Interviewer: The target is a redoxin domain-containing protein from a Betaproteobacteria bacterium, possibly just one domain of it.

Target sequence: MAGLAARAGRCWARLGLIVVLGFAGASHAAAPVTGKLVVPATAAVAPLELRDMAGKLHRLSDYRGKVVLVNFWASWCEPCRDEMPSMNVLKQRMDGIRKDAFVVLAVNYAENEIRIGTFLQQQPLDFPVLLDPFSEVWRAWKPGLLPASFLIGRDGGLRYRVLGELDWAGPEAERAVRGLMQEKP

Starting minibinder: MLSEEEQRLYEELLRKAKGKSREEQFELFTEFFNEVFPDDPEAQERFEDFLELLKNQPDAAHSKGQLLEAFENFFENIQYLKEKRREEQ

Designer: Every structure and binding effect here is computed rather than measured.

Interviewer: Would you expect the binder swaps p.Glu45Tyr + p.Ser63Tyr to destabilise the complex?

Designer: Yes, it is likely destabilised, so the start remains the best design so far. Glu45, in helix 3, forms a salt bridge with target Arg139, whereas tyrosine only rests against it. Tyr63, in helix 4, finds no steady partner. The binder also shifts, and neither swap can be blamed alone.

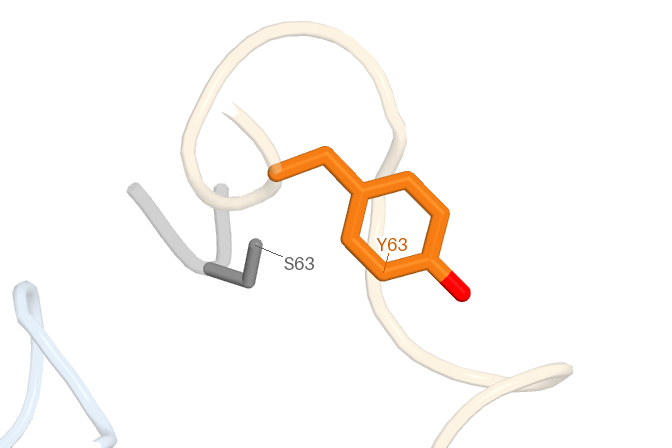
The p.Ser63Tyr site, with no target residue near enough to draw; close-ups show old side chains in gray, new ones in orange and target residues in blue. In every panel, a dashed line is a polar contact in that particular model; the text goes by what most predictions agree on, which may be fewer bonds.

Interviewer: Does p.Glu5Lys + p.Glu35Leu + p.Glu76Asp + p.Leu81Ala improve on the best design so far?

Designer: Predicted binding is neither better nor worse. In helix 5, Asp76 gains a salt bridge to target Arg115, while the smaller Ala81 keeps target Phe134 but loses Pro133. Leu35 gives up the contact with target Leu4, and position 5 stays free. Gains and losses may cancel, and nothing carries forward.

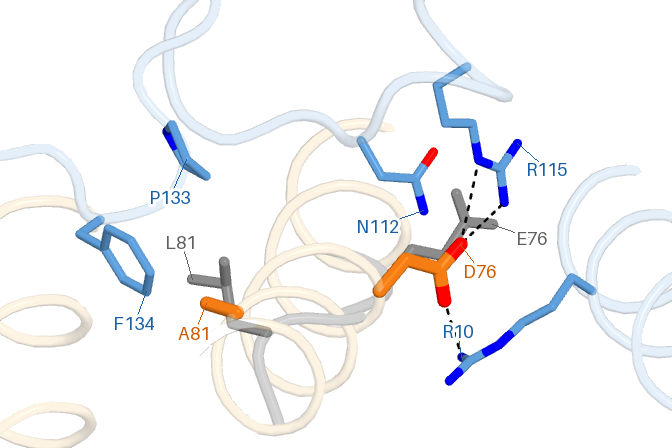
The p.Leu81Ala and p.Glu76Asp sites with target Asn112, Arg115, Pro133 and Phe134.

Interviewer: With p.Glu27His + p.Ala70Leu, does the binder become less sticky?

Designer: Yes, far less sticky in the prediction, and it adopts a different pose. Position 27 has no steady contact either way. Ala70, in helix 5, lies against target Trp76, as does its replacement. I suspect leucine is too bulky to preserve the fit there, though that swap isn't isolated.

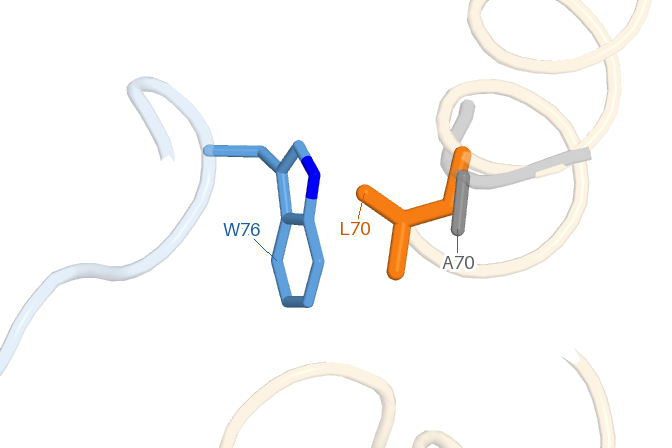
The p.Ala70Leu site with target Trp76.

Interviewer: Would you expect p.Glu31Trp + p.Glu35Ile to destabilise the complex?

Designer: No, stability likely stays the same, so neither is kept. These helix 2 positions move from around target Leu4 to new partners: Trp31 meets target Trp12, and Ile35 meets target Cys11. The added hydrophobic contact brings no apparent net benefit.

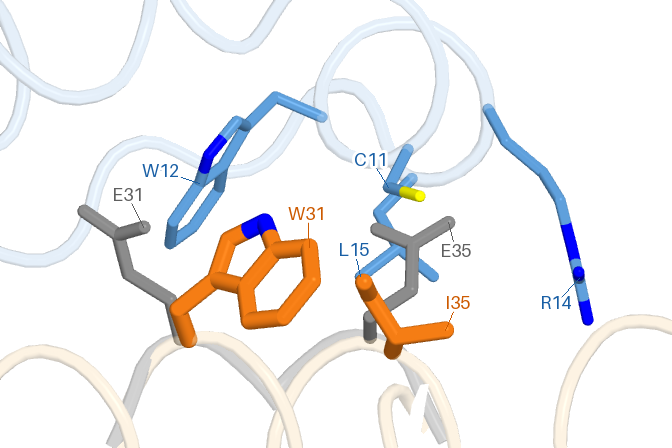
The p.Glu35Ile and p.Glu31Trp sites with target Cys11, Trp12, Arg14 and Leu15.

Interviewer: Does p.Gln57Met + p.His62Trp represent an improvement?

Designer: Modelled binding is about level, and neither swap stays. Gln57, in the loop after helix 3, hydrogen-bonds to the backbone of target Leu146. Methionine can't make that bond, but it touches target Leu146 and Trp76. The new tryptophan at 62 also reaches target Trp76, so nonpolar contact may offset the loss.

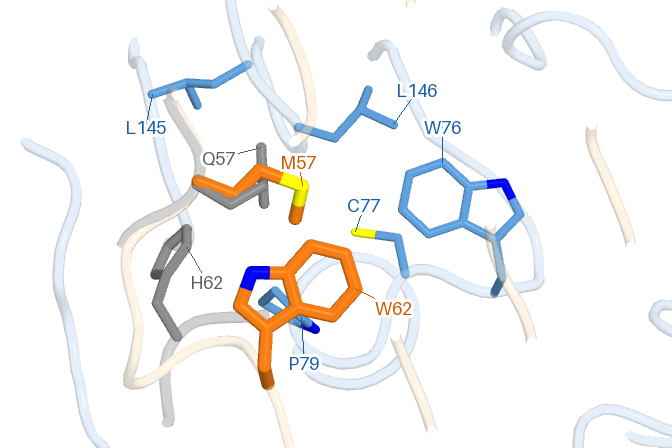
The p.Gln57Met and p.His62Trp sites with target Trp76, Pro79, Leu145 and Leu146.

Interviewer: Does p.Phe50Leu + p.Glu72Gln make the binder less sticky?

Designer: No, it is predicted to become stickier, and this is now the best design so far. Leu50, in helix 3, keeps phenylalanine's contact with target Tyr109 and adds a hydrogen bond to it through its own backbone. The smaller side chain may let the helix settle closer. Binder Lys64 also gains a salt bridge to target Glu78. Position 72 has no steady partner, but removing its charge could contribute.

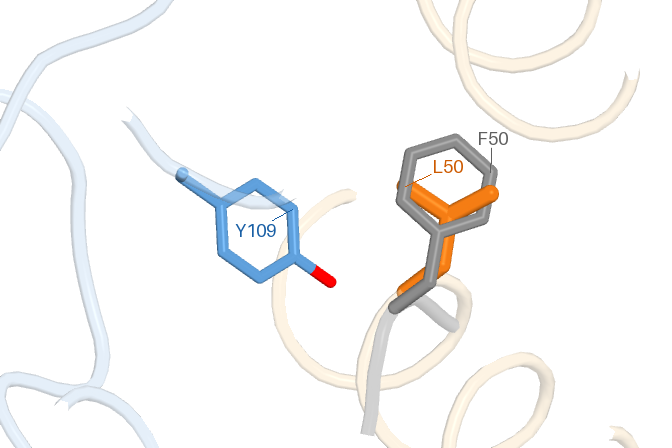
The p.Phe50Leu site with target Tyr109.

Interviewer: On that background, would you expect p.Glu27Lys + p.Glu45Arg + p.Arg46Ile + p.Asn73Ala to destabilise the complex?

Designer: No, it is likely stabilised, and all four join the best design so far. Ile46 takes over arginine's contact with target Phe134, a natural partner for a hydrophobic side chain. Ala73 gives up asparagine's hydrogen bonds but still fits against target Glu111 and Arg115. Binder Asp49 gains a hydrogen bond to target Ser135, while Lys27 has no steady contact. Oddly, Arg45 lies against target Arg139 despite their like charges. The credit belongs to the set.

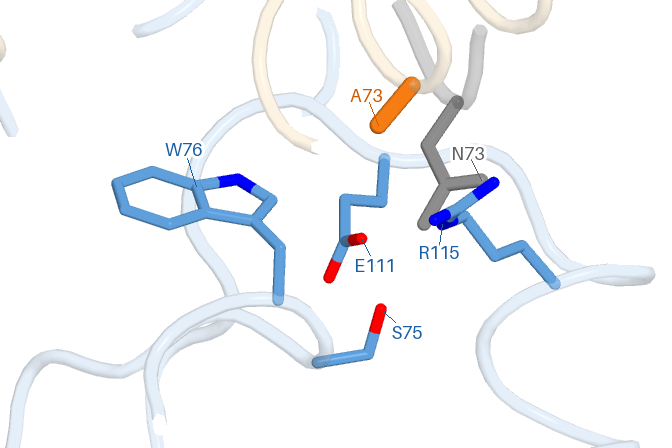
The p.Asn73Ala site with target Ser75, Trp76, Glu111 and Arg115.

Interviewer: Is p.Gln57Met + p.Pro58Lys an improvement?

Designer: No, a predicted regression. Met57 again trades the backbone hydrogen bond for nonpolar contacts, and binder Asp49 and Lys64 lose their links to target Ser135 and Glu78. Position 58 has no steady partner either way, but proline's rigidity may help shape the loop.

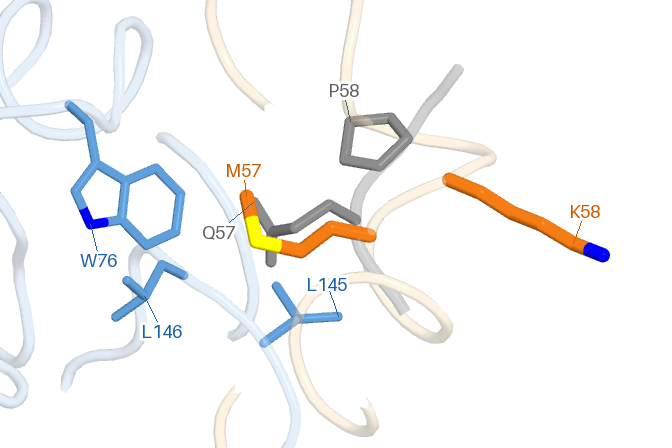
The p.Gln57Met and p.Pro58Lys sites with target Trp76, Leu145 and Leu146.

Interviewer: With p.Phe74Thr + p.Gln79Ala, is the binder less sticky?

Designer: No, about equally sticky in the model, so neither is adopted. Neither original helix 5 residue holds the target, and Thr74 only grazes target Tyr109 and Ala110. That may be why shrinking them matters little.

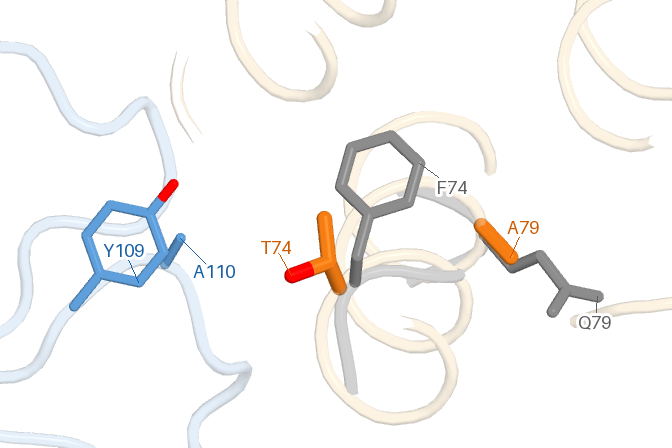
The p.Phe74Thr and p.Gln79Ala sites with target Tyr109 and Ala110.

Interviewer: Would you expect p.Leu13Gln + p.Lys27Arg to destabilise the complex?

Designer: No, stability likely holds steady. These positions, in helices 1 and 2, lack steady target contacts before and after, and arginine preserves the positive charge. The best design so far stands.

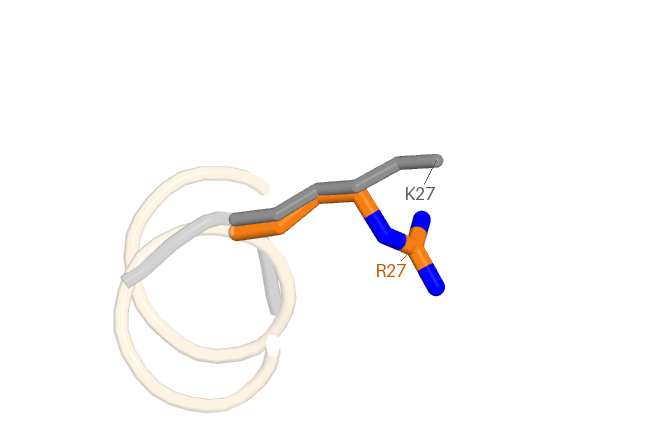
The p.Lys27Arg site, with no target residue near enough to draw.

Interviewer: Does p.Gln57Met + p.Arg85Gln improve binding?

Designer: It is predicted to be neither better nor worse, and isn't kept. Met57 retains contact with target Leu146 without the hydrogen bond, and position 85 merely brushes target Phe134 either way. Methionine is tolerated again, which casts suspicion on p.Pro58Lys for the earlier regression.

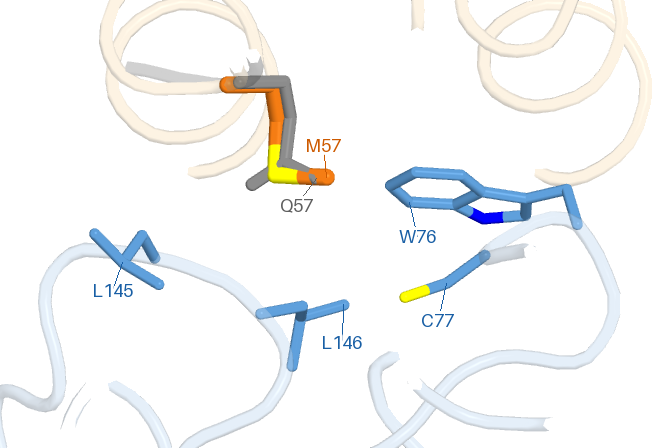
The p.Gln57Met site with target Trp76, Cys77, Leu145 and Leu146.

Interviewer: Does p.Phe26Leu + p.Lys27Glu leave the binder less sticky?

Designer: Yes, less sticky by prediction. Phe26, in helix 2, rests on target Phe23, and leucine loses that aromatic pairing. Binder Lys64 and Gln66 also let go of target Glu78. Glu27 has no steady partner, but its reversed charge could matter too.

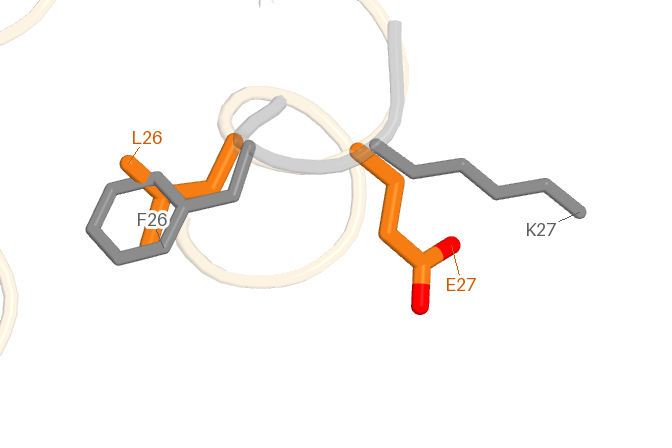
The p.Phe26Leu and p.Lys27Glu sites, with no target residue near enough to draw.

Interviewer: Would you expect p.Glu6Asp + p.Glu23Val + p.Phe26Leu + p.Leu54Lys to destabilise the complex?

Designer: Yes, it is likely destabilised severely. Val23 and Leu26 both touch target Phe23 here, and Asp6 loses only a glancing contact with target Arg7. My main suspect is in helix 3: Leu54 covers target Trp76, while lysine hardly reaches it, and a charged tip makes a poor substitute in a hydrophobic patch. Links to target Ser135 and Glu78 go as well.

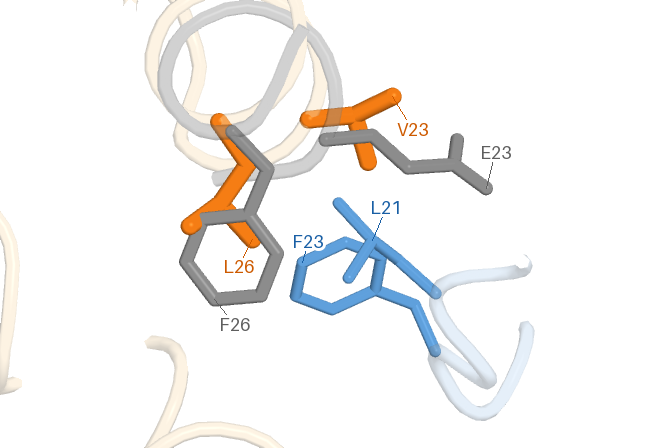
The p.Glu23Val and p.Phe26Leu sites with target Leu21 and Phe23.

Interviewer: Is p.Glu35Ala + p.Leu51Tyr + p.Glu52Asp + p.Gln66Asn an improvement?

Designer: No, a large predicted regression. Ala35 loses the salt bridge to target Arg7 and the contact with Trp12. Tyr51 loses leucine's hold on target Phe23. Gln66 hydrogen-bonds to target Glu78, including its backbone, and the shorter asparagine apparently can't reach. Asp52 loses only a faint touch on target Gly144. Several losses could share the blame.

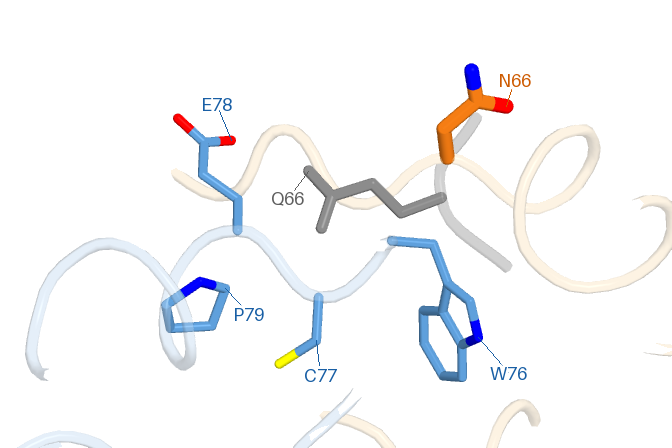
The p.Gln66Asn site with target Trp76, Cys77, Glu78 and Pro79.

Interviewer: With p.Lys27Glu + p.Arg45Glu + p.Ile46Arg + p.Leu50Phe, does the binder become less sticky?

Designer: Yes, the prediction is less sticky. These restore starting residues. Glu45 regains its salt bridge to target Arg139, Arg46 still touches target Phe134, and Glu27 stays free. But Phe50 lacks the backbone hydrogen bond to target Tyr109, and links to target Ser135 and Glu78 vanish. An attractive charge pair seems unable to make up for the altered fit.

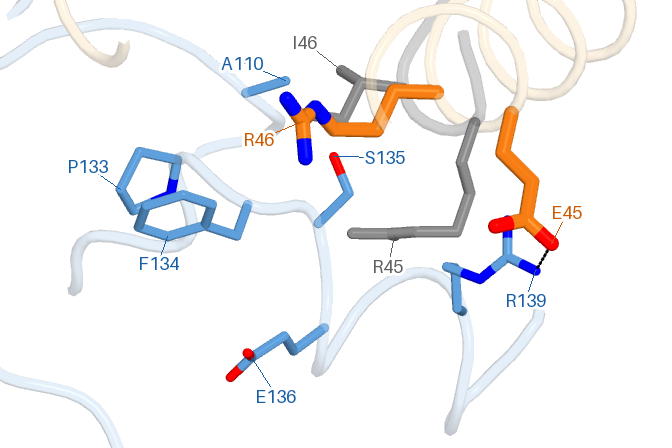
The p.Ile46Arg and p.Arg45Glu sites with target Pro133, Phe134, Ser135 and Arg139.

Interviewer: Would you expect p.Leu51Tyr + p.Lys55Val to destabilise the complex?

Designer: Yes, it is likely much less stable. In helix 3, Tyr51 scarcely meets target Phe23, and position 55 moves from target Ala26 to Phe23. Binder Asn56 loses its hydrogen bond to the backbone of target Gly144, as in the other Tyr51 variant. Both fare badly, suggesting tyrosine is too large here, though it never appears alone.

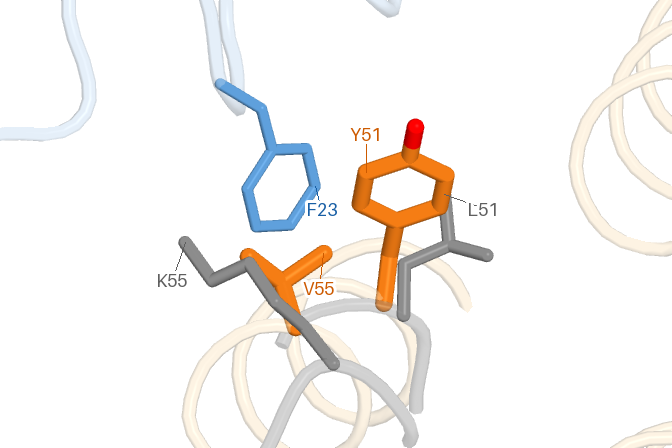
The p.Lys55Val and p.Leu51Tyr sites with target Phe23.

Interviewer: Does p.Leu13Met + p.Phe26Ile + p.Leu53Ser + p.Gln57Phe represent an improvement?

Designer: No, predicted binding is far worse. Leu53, in helix 3, nestles among target Trp76, Tyr109, Trp138, Leu145 and Leu146. Small, polar serine keeps only Trp138, probably leaving that pocket underfilled. Ile26 also loses target Phe23, and Phe57 leaves target Leu146 for Trp76, so either may contribute. Position 13 remains out of contact.

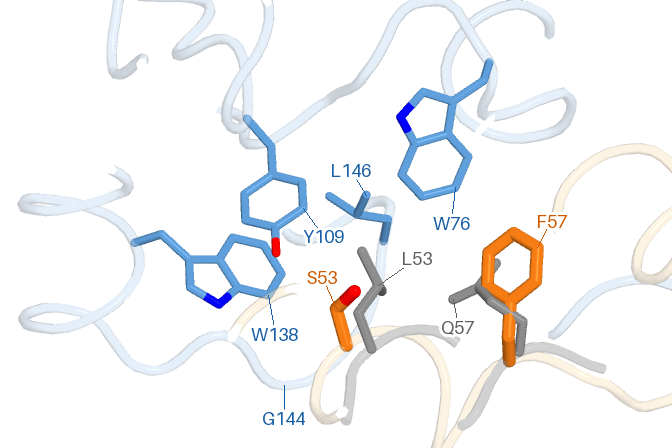
The p.Leu53Ser and p.Gln57Phe sites with target Trp76, Tyr109, Trp138, Gly144 and Leu146.

Interviewer: Which design comes out best overall?

Designer: The one carrying p.Glu27Lys + p.Glu45Arg + p.Arg46Ile + p.Phe50Leu + p.Glu72Gln + p.Asn73Ala. It is predicted to bind far better than the start, with a confidently modelled interface.

Its sequence is: MLSEEEQRLYEELLRKAKGKSREEQFKLFTEFFNEVFPDDPEAQRIFEDLLELLKNQPDAAHSKGQLLEAFQAFFENIQYLKEKRREEQ

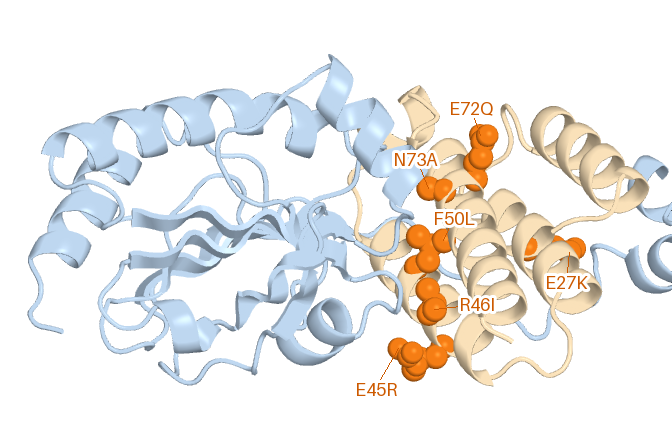
The whole final complex, with the target pale blue, the binder pale orange and side chains that differ from the start as orange spheres.

Interviewer: What does this target want from a binder?

Designer: The predictions favor a hydrophobic face on binder helix 3: Leu53 in the pocket by target Trp76 and Trp138, Leu54 on Trp76, Leu50 on Tyr109, Leu51 on Phe23 and Ile46 on Phe134. Binder Phe26 adds aromatic contact with target Phe23, while small alanines at binder positions 70 and 73 appear to let helix 5 fit closely.

Around that core, they favor polar side chains with the right reach: binder Asp49 for target Ser135 and Arg139, Asn56 for the Gly144 backbone, and Lys64 and Gln66 for Glu78. Binder position 57 accepts glutamine or methionine.

Most swaps come in groups, so individual lessons are inferences. Still, the predictions argue against polar or charged replacements at binder positions 53 and 54, extra bulk at 51 and 70, shortening Gln66, and replacing Phe26 or Pro58. They also caution against judging a swap by a single salt bridge, because the fit of the whole face seems to matter more.